# Substitutions in a minibinder for an E. coli prolyl isomerase

The target is the FKBP-type 16 kDa peptidyl-prolyl cis-trans isomerase of Escherichia coli: SESVQSNSAVLVHFTLKLDDGTTAESTRNNGKPALFRLGDASLSEGLEQHLLGLKVGDKTTFSLEPDAAFGVPSPDLIQYFSRREFMDAGEPEIGAIMLFTAMDGSEMPGVIREINGDSITVDFNHPLAGQTVHFDIEVLEIDPALEA

The starting binder has 93 residues: SVIRRVEVILSDGTRVILEYDVGRRELDMRIERGNSIRYFTWSNNEYLRLAVVFFFVPPEVYSEIMRAIRRVLSDEELEYVLGLKRFPRKKLR

Predicted starting complex, target first:
């Protein structure tokens, strides 16, 4: 087809930026485009809508608000630890990202947000929760002949 | 160079292929969800870029992805590549 349809496979370069201009990720970093298949629930709805109607060679920029991106932060994902619990992990630092293992074996990254006396606040929300994300997309091919 | 490779099928059916190149100190990931394919590469202190992976998979499999990464990286490599320090497992609430 000459344009992206609701069941198309689209080969793209994408770049994801934050409000402060930081590039959070780009397919150009490793030179390998992403293949986005529409209509099979493998992509978020917000992303799919912005691809419809594009043509090979098109470049588009759009934004996804937090509820269509990484979600809004939840206070239920803020937990408090004592300094004693951190003695084996070395000196805690605000902004440090640590990988925690829960009792059921699940792996959970958490960000140290606050150190207040003996209380250390750890945030288990997605690090980009609450942020608007900005996509730059370049369409390279629509329905490439064979997926390799 | 020495390559450590793991391939897993996550609980939602997503296929993840991880390769760590010891000589280059680079972690590569290929994610196949449905018929969509994405590639990621990390080399030094890049947790924010790893977090972008989670845009492309449901929350239910985040821990499975982290566990798969732990299969190809030592603790020291995890800190170097992704900026993640392991918290000792003695008391997680």
């Amino acid at each position: 087809s000459e344009s992206v349809q609701s069941n198309s496979a689209v080969l793209v370069h994408f770049t994801l930026k934050l409000d402060d201009g930081t590039t959070a990720e780009s397919t150009r970093n490793n030179g390998k485009p992403a293949l986005f298949r529409l209509g099979d629930a493998s992509l978020s709805e917000g992303l799919e809508q912005h691809l419809l109607g594009l043509k090979v060679g098109d470049k588009t920029t759009f934004s996804l608000e937090p509820d269509a991106a990484f979600g809004v932060p939840s206070p239920d994902l803020i937990q408090y630890f004592s300094r004693r619990e951190f003695m084996d992990a070395g000196e805690p630092e605000i902004g440090a990202i640590m990988l925690f293992t829960a009792m059921d074996g699940s792996e959970m990254p958490g960000v140290i947000r606050e150190i207040n006396g003996d209380s250390i606040t750890v945030d288990f929300n997605h690090p980009l929760a609450g942020q608007t994300v900005h996509f730059d997309i370049e369409v390279l091919e629509i329905d490439p002949a064979l997926e390799a | 160079s020495v390559i450590r490779r793991v391939e897993v099928i996550l609980s939602d059916g997503t296929r993840v292929i991880l390769e760590y190149d010891v000589g280059r100190r680079e972690l590569d990931m290929r994610i196949e969800r449905g018929n969509s394919i994405r590639y990621f590469t990390w080399s030094n202190n890049e947790y924010l870029r790893l977090a972008v992976v989670f845009f492309f998979v449901p929350p239910e499999v985040y821990s499975e992805i982290m566990r798969a990464i732990r299969r190809v990286l030592s603790d020291e490599e995890l800190e170097y590549v992704l900026g993640l320090k392991r918290f000792p497992r003695k008391k997680l609430r």

The binder's strand 4 pairs with the target strand at L35, and its helix 1 sets F55 and F56 against a hydrophobic patch including target F14, F36, F70 and F135. Helix 2 lies across target L99, E107 and P109, and the C-terminal tail follows the target strand from I97 onward.

All structures and binding outcomes here are predictions from modeled complexes, not measurements. Each trial alters the incumbent, the best design so far, and is compared with it. Residues belong to the binder unless identified as the target's.

## Trial 1

Can I order R33W+N35W+M66I+F87W without worrying about losing binding?

Yes, predicted binding holds steady. W33 trades hydrogen bonds to the backbone of target A41 and S42 for packing, W35 stays against target R37, and I66 lets go of target E107. W87 keeps the backbone bond to target L99, which may help the tail tolerate a larger ring. The start remains the incumbent.

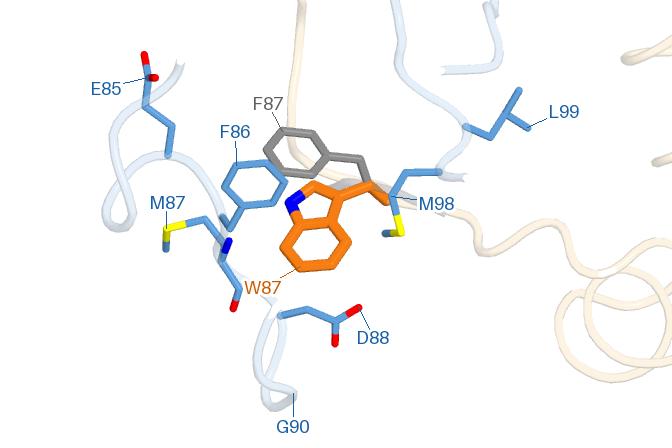
F87W beside target F86, M98 and L99, with the old side chain gray, the new one orange and target residues blue. These views use one predicted model apiece and draw its polar contacts as dashes; some don't hold up in repeat predictions, and the text doesn't count them.

## Trial 2

Up, down or flat: where does G34W+K91D take binding?

Down, by prediction. D91 rests on target M103, while W34 only grazes target R37. Neighboring N35 loses its contacts with target R37 and D40, so replacing the flexible glycine may disturb this loop. Neither is kept.

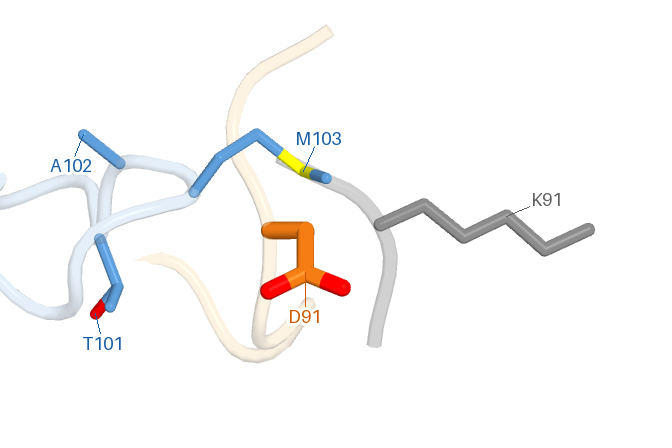
K91D near target T101, A102 and M103, with the old binder laid onto the new pose.

## Trial 3

Would R38N+K91V bind any differently from the incumbent?

Yes, far more strongly in the model. K91 hardly reaches the target, whereas V91 nestles against target F81 and F100 and forms backbone hydrogen bonds with target T101 and M103. Valine, hydrophobic and strand-favoring, plausibly suits this edge. N38 eases away from target F36, and its share of the gain is unknown. This becomes the incumbent.

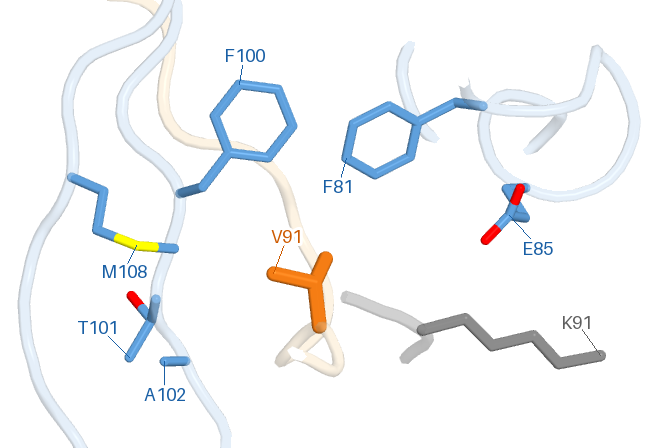
K91V with target F81, F100 and T101.

## Trial 4

What's the likely effect of R33K+S36R+T41H+R89S?

A large predicted loss. K33 drops the hydrogen bonds to target A41 and S42, R36 drops those to target R37 and S42, and S89 gives up the salt bridge to target D88. These polar losses probably outweigh H41's closer contact with target N30. The incumbent stands.

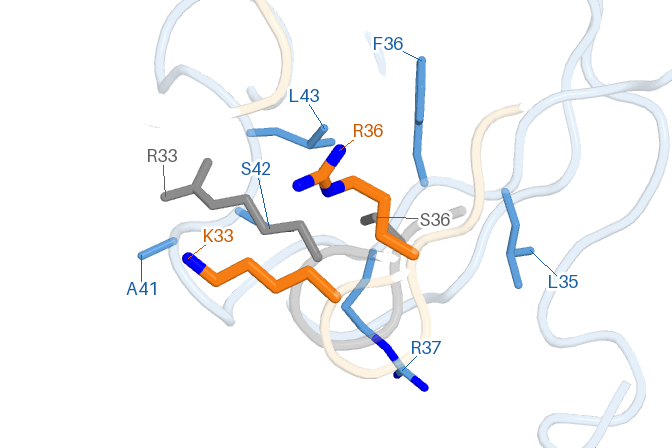
S36R and R33K near target R37, A41 and S42.

## Trial 5

Does S63H+R93Q help, hurt or stay neutral?

It is predicted to help. H63 still touches target S106 but lacks serine's hydrogen bond to target E107, and Q93 merely brushes target A102. These contacts don't explain the gain, though Y39 adds a backbone hydrogen bond to target N30. Both substitutions carry forward.

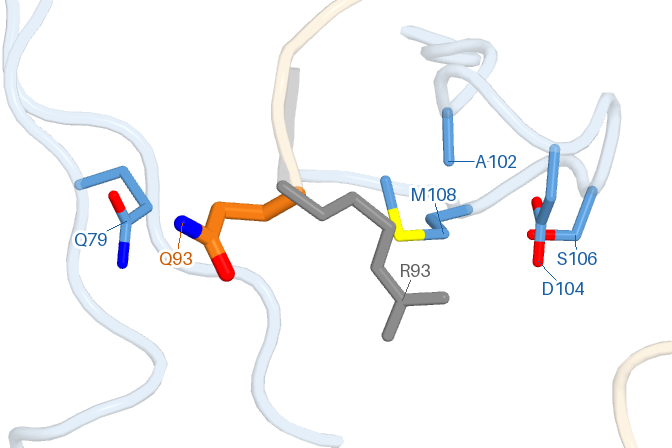
R93Q near target Q79, A102 and M108.

## Trial 6

Imagine the incumbent with only N35G+H63S changed. How would its affinity compare?

Computed affinity is roughly unchanged. G35 gives up packing against target R37 but retains the backbone bond to target D40, which needs no side chain. S63 recovers its hydrogen bond to target E107. Neither is adopted.

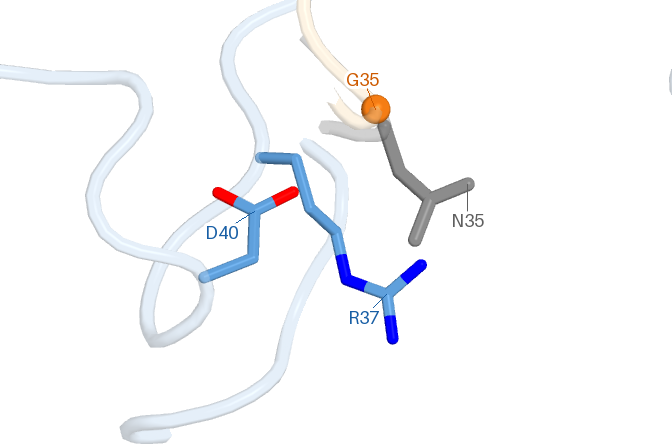
N35G beside target R37 and D40.

## Trial 7

Can I order A51M+H63S without risking binding?

Yes, binding is expected to hold. The longer M51 preserves alanine's contacts with target H126 and P127 and reaches target P109, while S63 again bonds to target E107. The additions bring no clear advantage, so the incumbent stays.

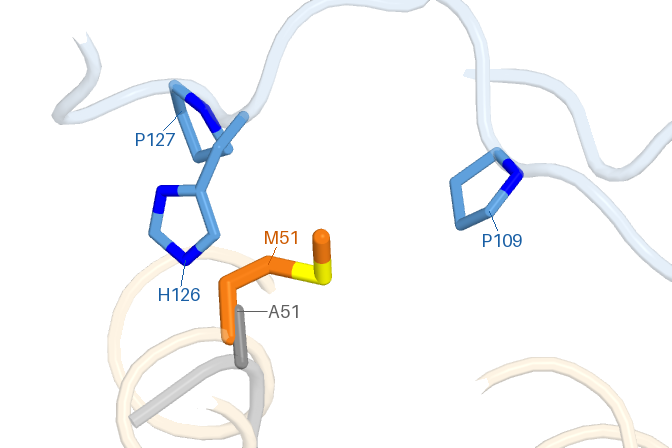
A51M with target P109, H126 and P127.

## Trial 8

Is binding up, down or flat with N35G+M66F?

Flat, in the model. F66 lies against target L99, E107 and P109, which methionine only skims. G35 leaves target R37, and L48 leaves target I97 and P127, perhaps offsetting the ring's contribution. The pair is set aside.

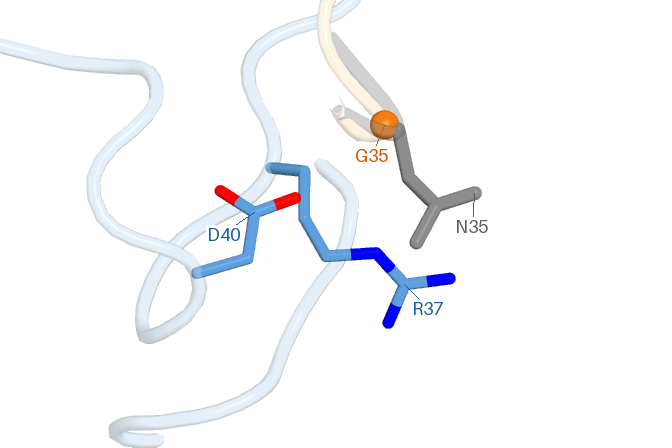
N35G near target R37 and D40.

## Trial 9

Would N35G+F55L change how tightly the binder holds?

Yes, it is predicted to bind more weakly. L55 remains among target A69, F70 and F135 and reaches target L16, but loses target L47 and L64. Since N35G appears in neutral trials, the likelier cause is that leucine fills this hydrophobic pocket less well. Neither carries forward.

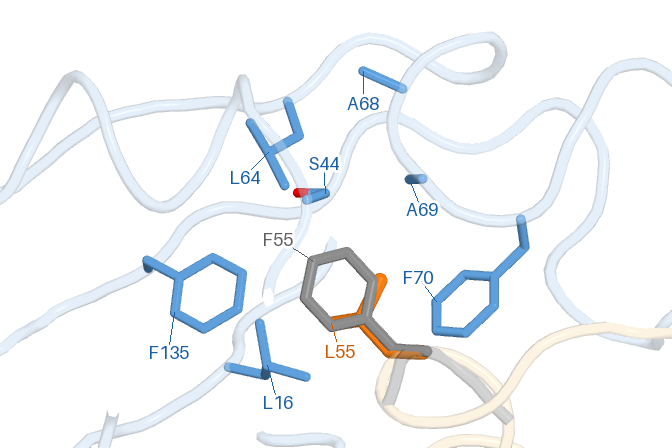
F55L among target L16, L64, F70 and F135.

## Trial 10

What is P88Y+R89P+V91K+Q93F likely to do?

A loss in binding is expected. K91 lacks valine's hydrophobic packing and backbone bonds to target T101 and M103, and P89 forfeits the salt bridge to target D88. The tail finds other contacts, with Y88 on target T101, P89 on target F81 and F100, and F93 on target M108, but they apparently don't compensate. The incumbent stands.

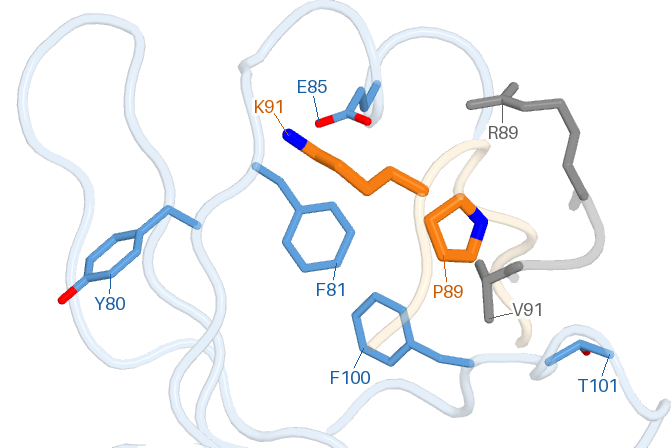
R89P and V91K near target F81, E85 and F100, with the old binder laid onto the new pose.

## Trial 11

How does N38D+L92F rate: helpful, harmful or neutral?

Harmful to predicted binding. F92 gains packing on target F81, M108 and F124 that leucine lacks. D38, like asparagine, sits loosely near target F14, A34 and F36. A negative charge in those nonpolar surroundings could be costly, though the trial doesn't isolate it. Both are dropped.

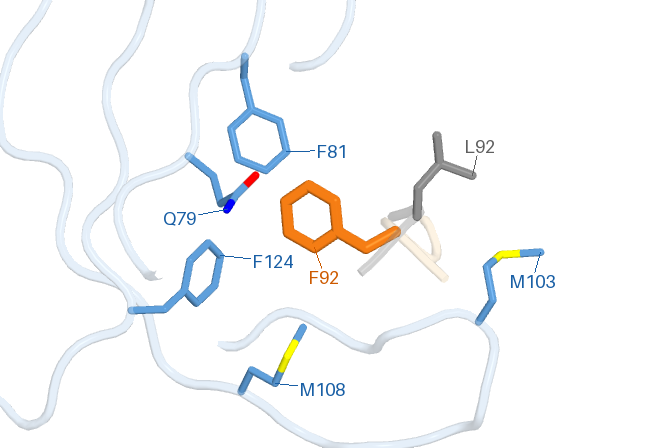
L92F among target F81, M103, M108 and F124.

## Trial 12

Suppose the incumbent carried R33V+N35H+F54M+P88K. How would affinity compare?

Modeled affinity is comparable. H35 and M54 preserve the contacts with target R37 and H126, respectively. V33 touches target S42 without arginine's hydrogen bond, and K88 leaves target D88 and A89, suggesting those interactions are dispensable here. Nothing carries forward.

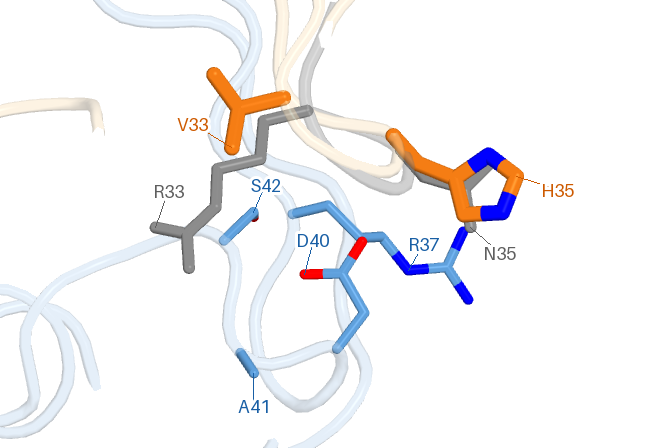
N35H and R33V beside target R37, D40 and S42.

## Trial 13

Can I order D28T+L84I+K85Q+K90Y and count on keeping binding?

No, predicted binding drops. I84 shifts from target I97 to target M98, Q85 keeps the backbone pairing with target L99, and Y90 covers target T101 and M103 as lysine does. Position 28 has no lasting contact either way. No clear cause emerges, and the incumbent stays.

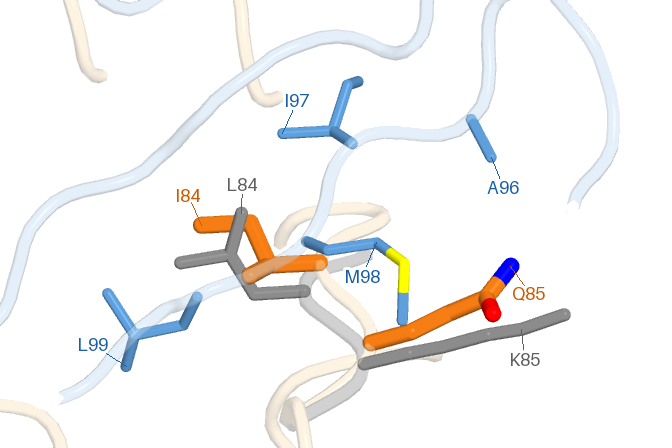
K85Q and L84I along target I97, M98 and L99.

## Trial 14

Does P88R+K90R send binding up or down, or leave it flat?

Down, as computed. R88 loses proline's packing against target D88 and A89, while R90 exchanges packing on target M103 for a hydrogen bond to its backbone. Trial 12 tolerates losing P88, so the cause is unclear. Neither is kept.

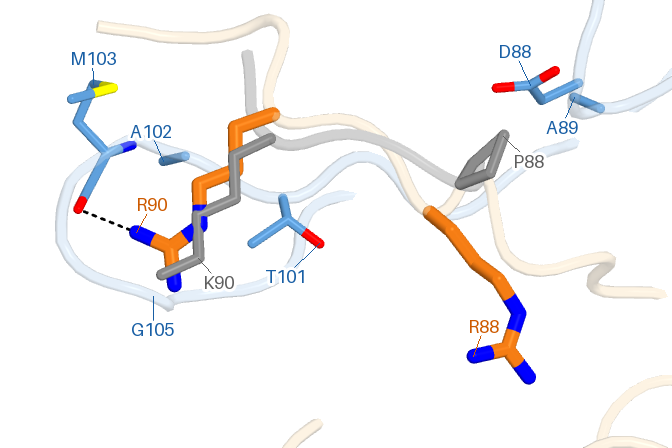
K90R and P88R near target D88, A89, T101 and M103.

## Trial 15

Would V52A+M66F bind differently from the incumbent?

Yes, more weakly by prediction. A52 still meets target A24 and E25, but with a smaller side chain, and F66 packs as in the neutral trial 8. That points tentatively to the lost bulk of valine. The incumbent remains.

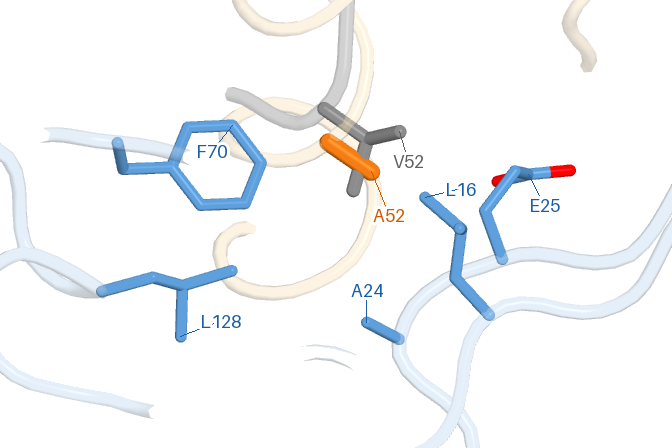
V52A beside target A24, E25 and L128.

## Trial 16

What's the likely result of I37V+T41L+F55M+L84Y?

A large drop in modeled binding. V37 maintains the pairing with target L35, while L41 and Y84 add packing on target N30 and M98, respectively. M55 loses target L47 and L64, as leucine does in trial 9. Poorer pocket filling is a plausible contributor, but the other substitutions may share the blame. None is kept.

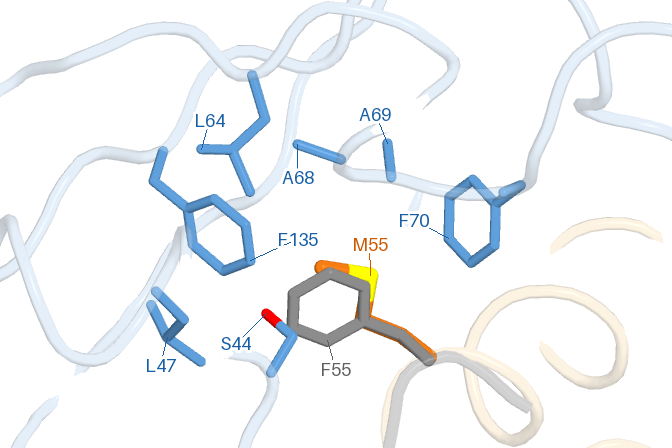
F55M among target L47, L64, F70 and F135.

## Trial 17

Does A51M+M66F+L92D+Q93R help, hurt or make no difference?

It helps slightly, by prediction. M51 reaches target P109, F66 settles on target L99, E107 and P109, and D92 meets target M103. Unlike the loosely placed glutamine, R93 lies against target Q79 and F81, hydrogen-bonds to target Y80's backbone and forms a salt bridge with target E85. No substitution can be credited alone, and together they make the new incumbent.

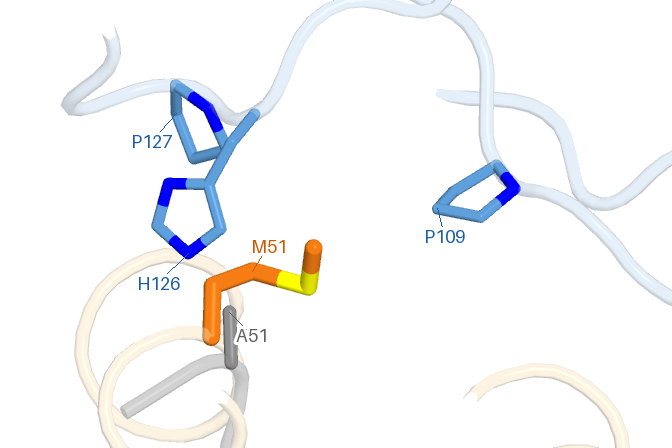
A51M beside target P109, H126 and P127.

## Trial 18

Picture a version differing only by N35R+D92Y. How would its affinity compare?

Expected affinity is about the same. R35 brings a like charge near target R37 but keeps the backbone bond to target D40. Y92 rests on target M103 as aspartate does. Both positions seem permissive, and the incumbent stays.

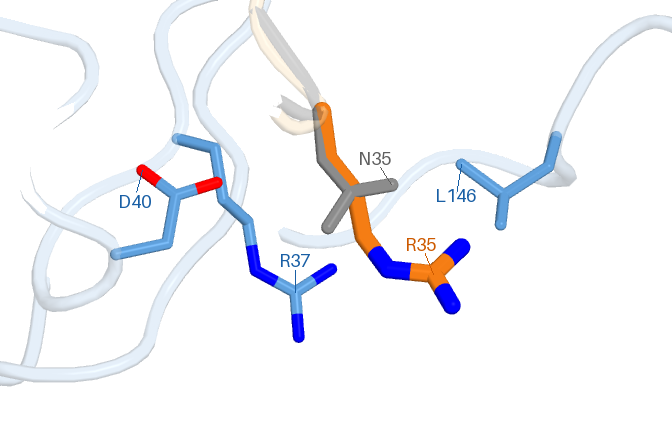
N35R near target R37, D40 and L146.

## Trial 19

Can I order M51H+G83M without fear of losing binding?

No, binding is predicted to fall. H51 retains target H126 and P127 but misses target P109, and M83, like glycine, scarcely meets target I97. R70 also loses its salt bridge to target E107. That loss or histidine's greater polarity may matter. Neither substitution is kept.

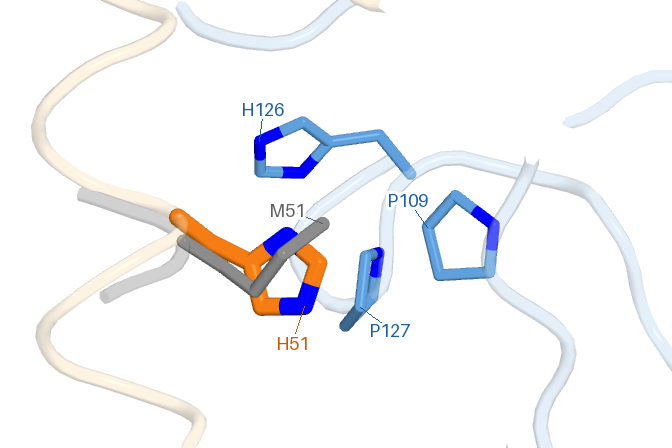
M51H with target P109, H126 and P127.

## Which design comes out best?

The trial 17 design does, with far better predicted binding than the start: SVIRRVEVILSDGTRVILEYDVGRRELDMRIERGNSINYFTWSNNEYLRLMVVFFFVPPEVYHEIFRAIRRVLSDEELEYVLGLKRFPRKVDR

It carries R38N+A51M+S63H+M66F+K91V+L92D, with position 93 back at its original arginine.

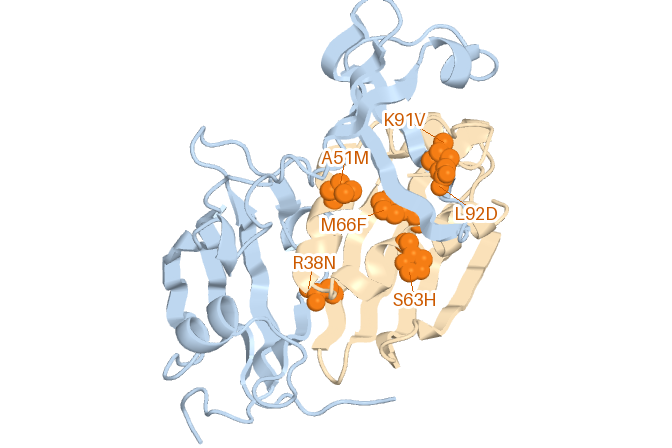
The whole final complex, with the target pale blue, the binder pale orange and side chains that differ from the start as orange spheres.

## What does this target want from a binder?

The predictions favor hydrophobic anchors combined with backbone pairing, though every trial mixes substitutions, so individual roles are inferred. In helix 1 they favor phenylalanine at 55, reaching target L47 and L64, valine at 52, and nonpolar alanine or methionine at 51. In the tail they favor valine at 91 against target F81 and F100, with the backbones of 85, 87 and 91 bonded along target I97 to M103.

Around these, the better models keep S36 hydrogen-bonded to target R37 and S42, I37 paired with target L35, and arginines at 70, 89 and 93 facing target E107, D88 and E85. Position 35 accepts varied side chains, 63 takes serine or histidine, and 66 takes several hydrophobic ones.

The predictions argue against leucine or methionine at 55, a smaller residue at 52, a charge at 38 or 91, bulk at 34, and stripping the polar contacts of 33, 36 and 89 together.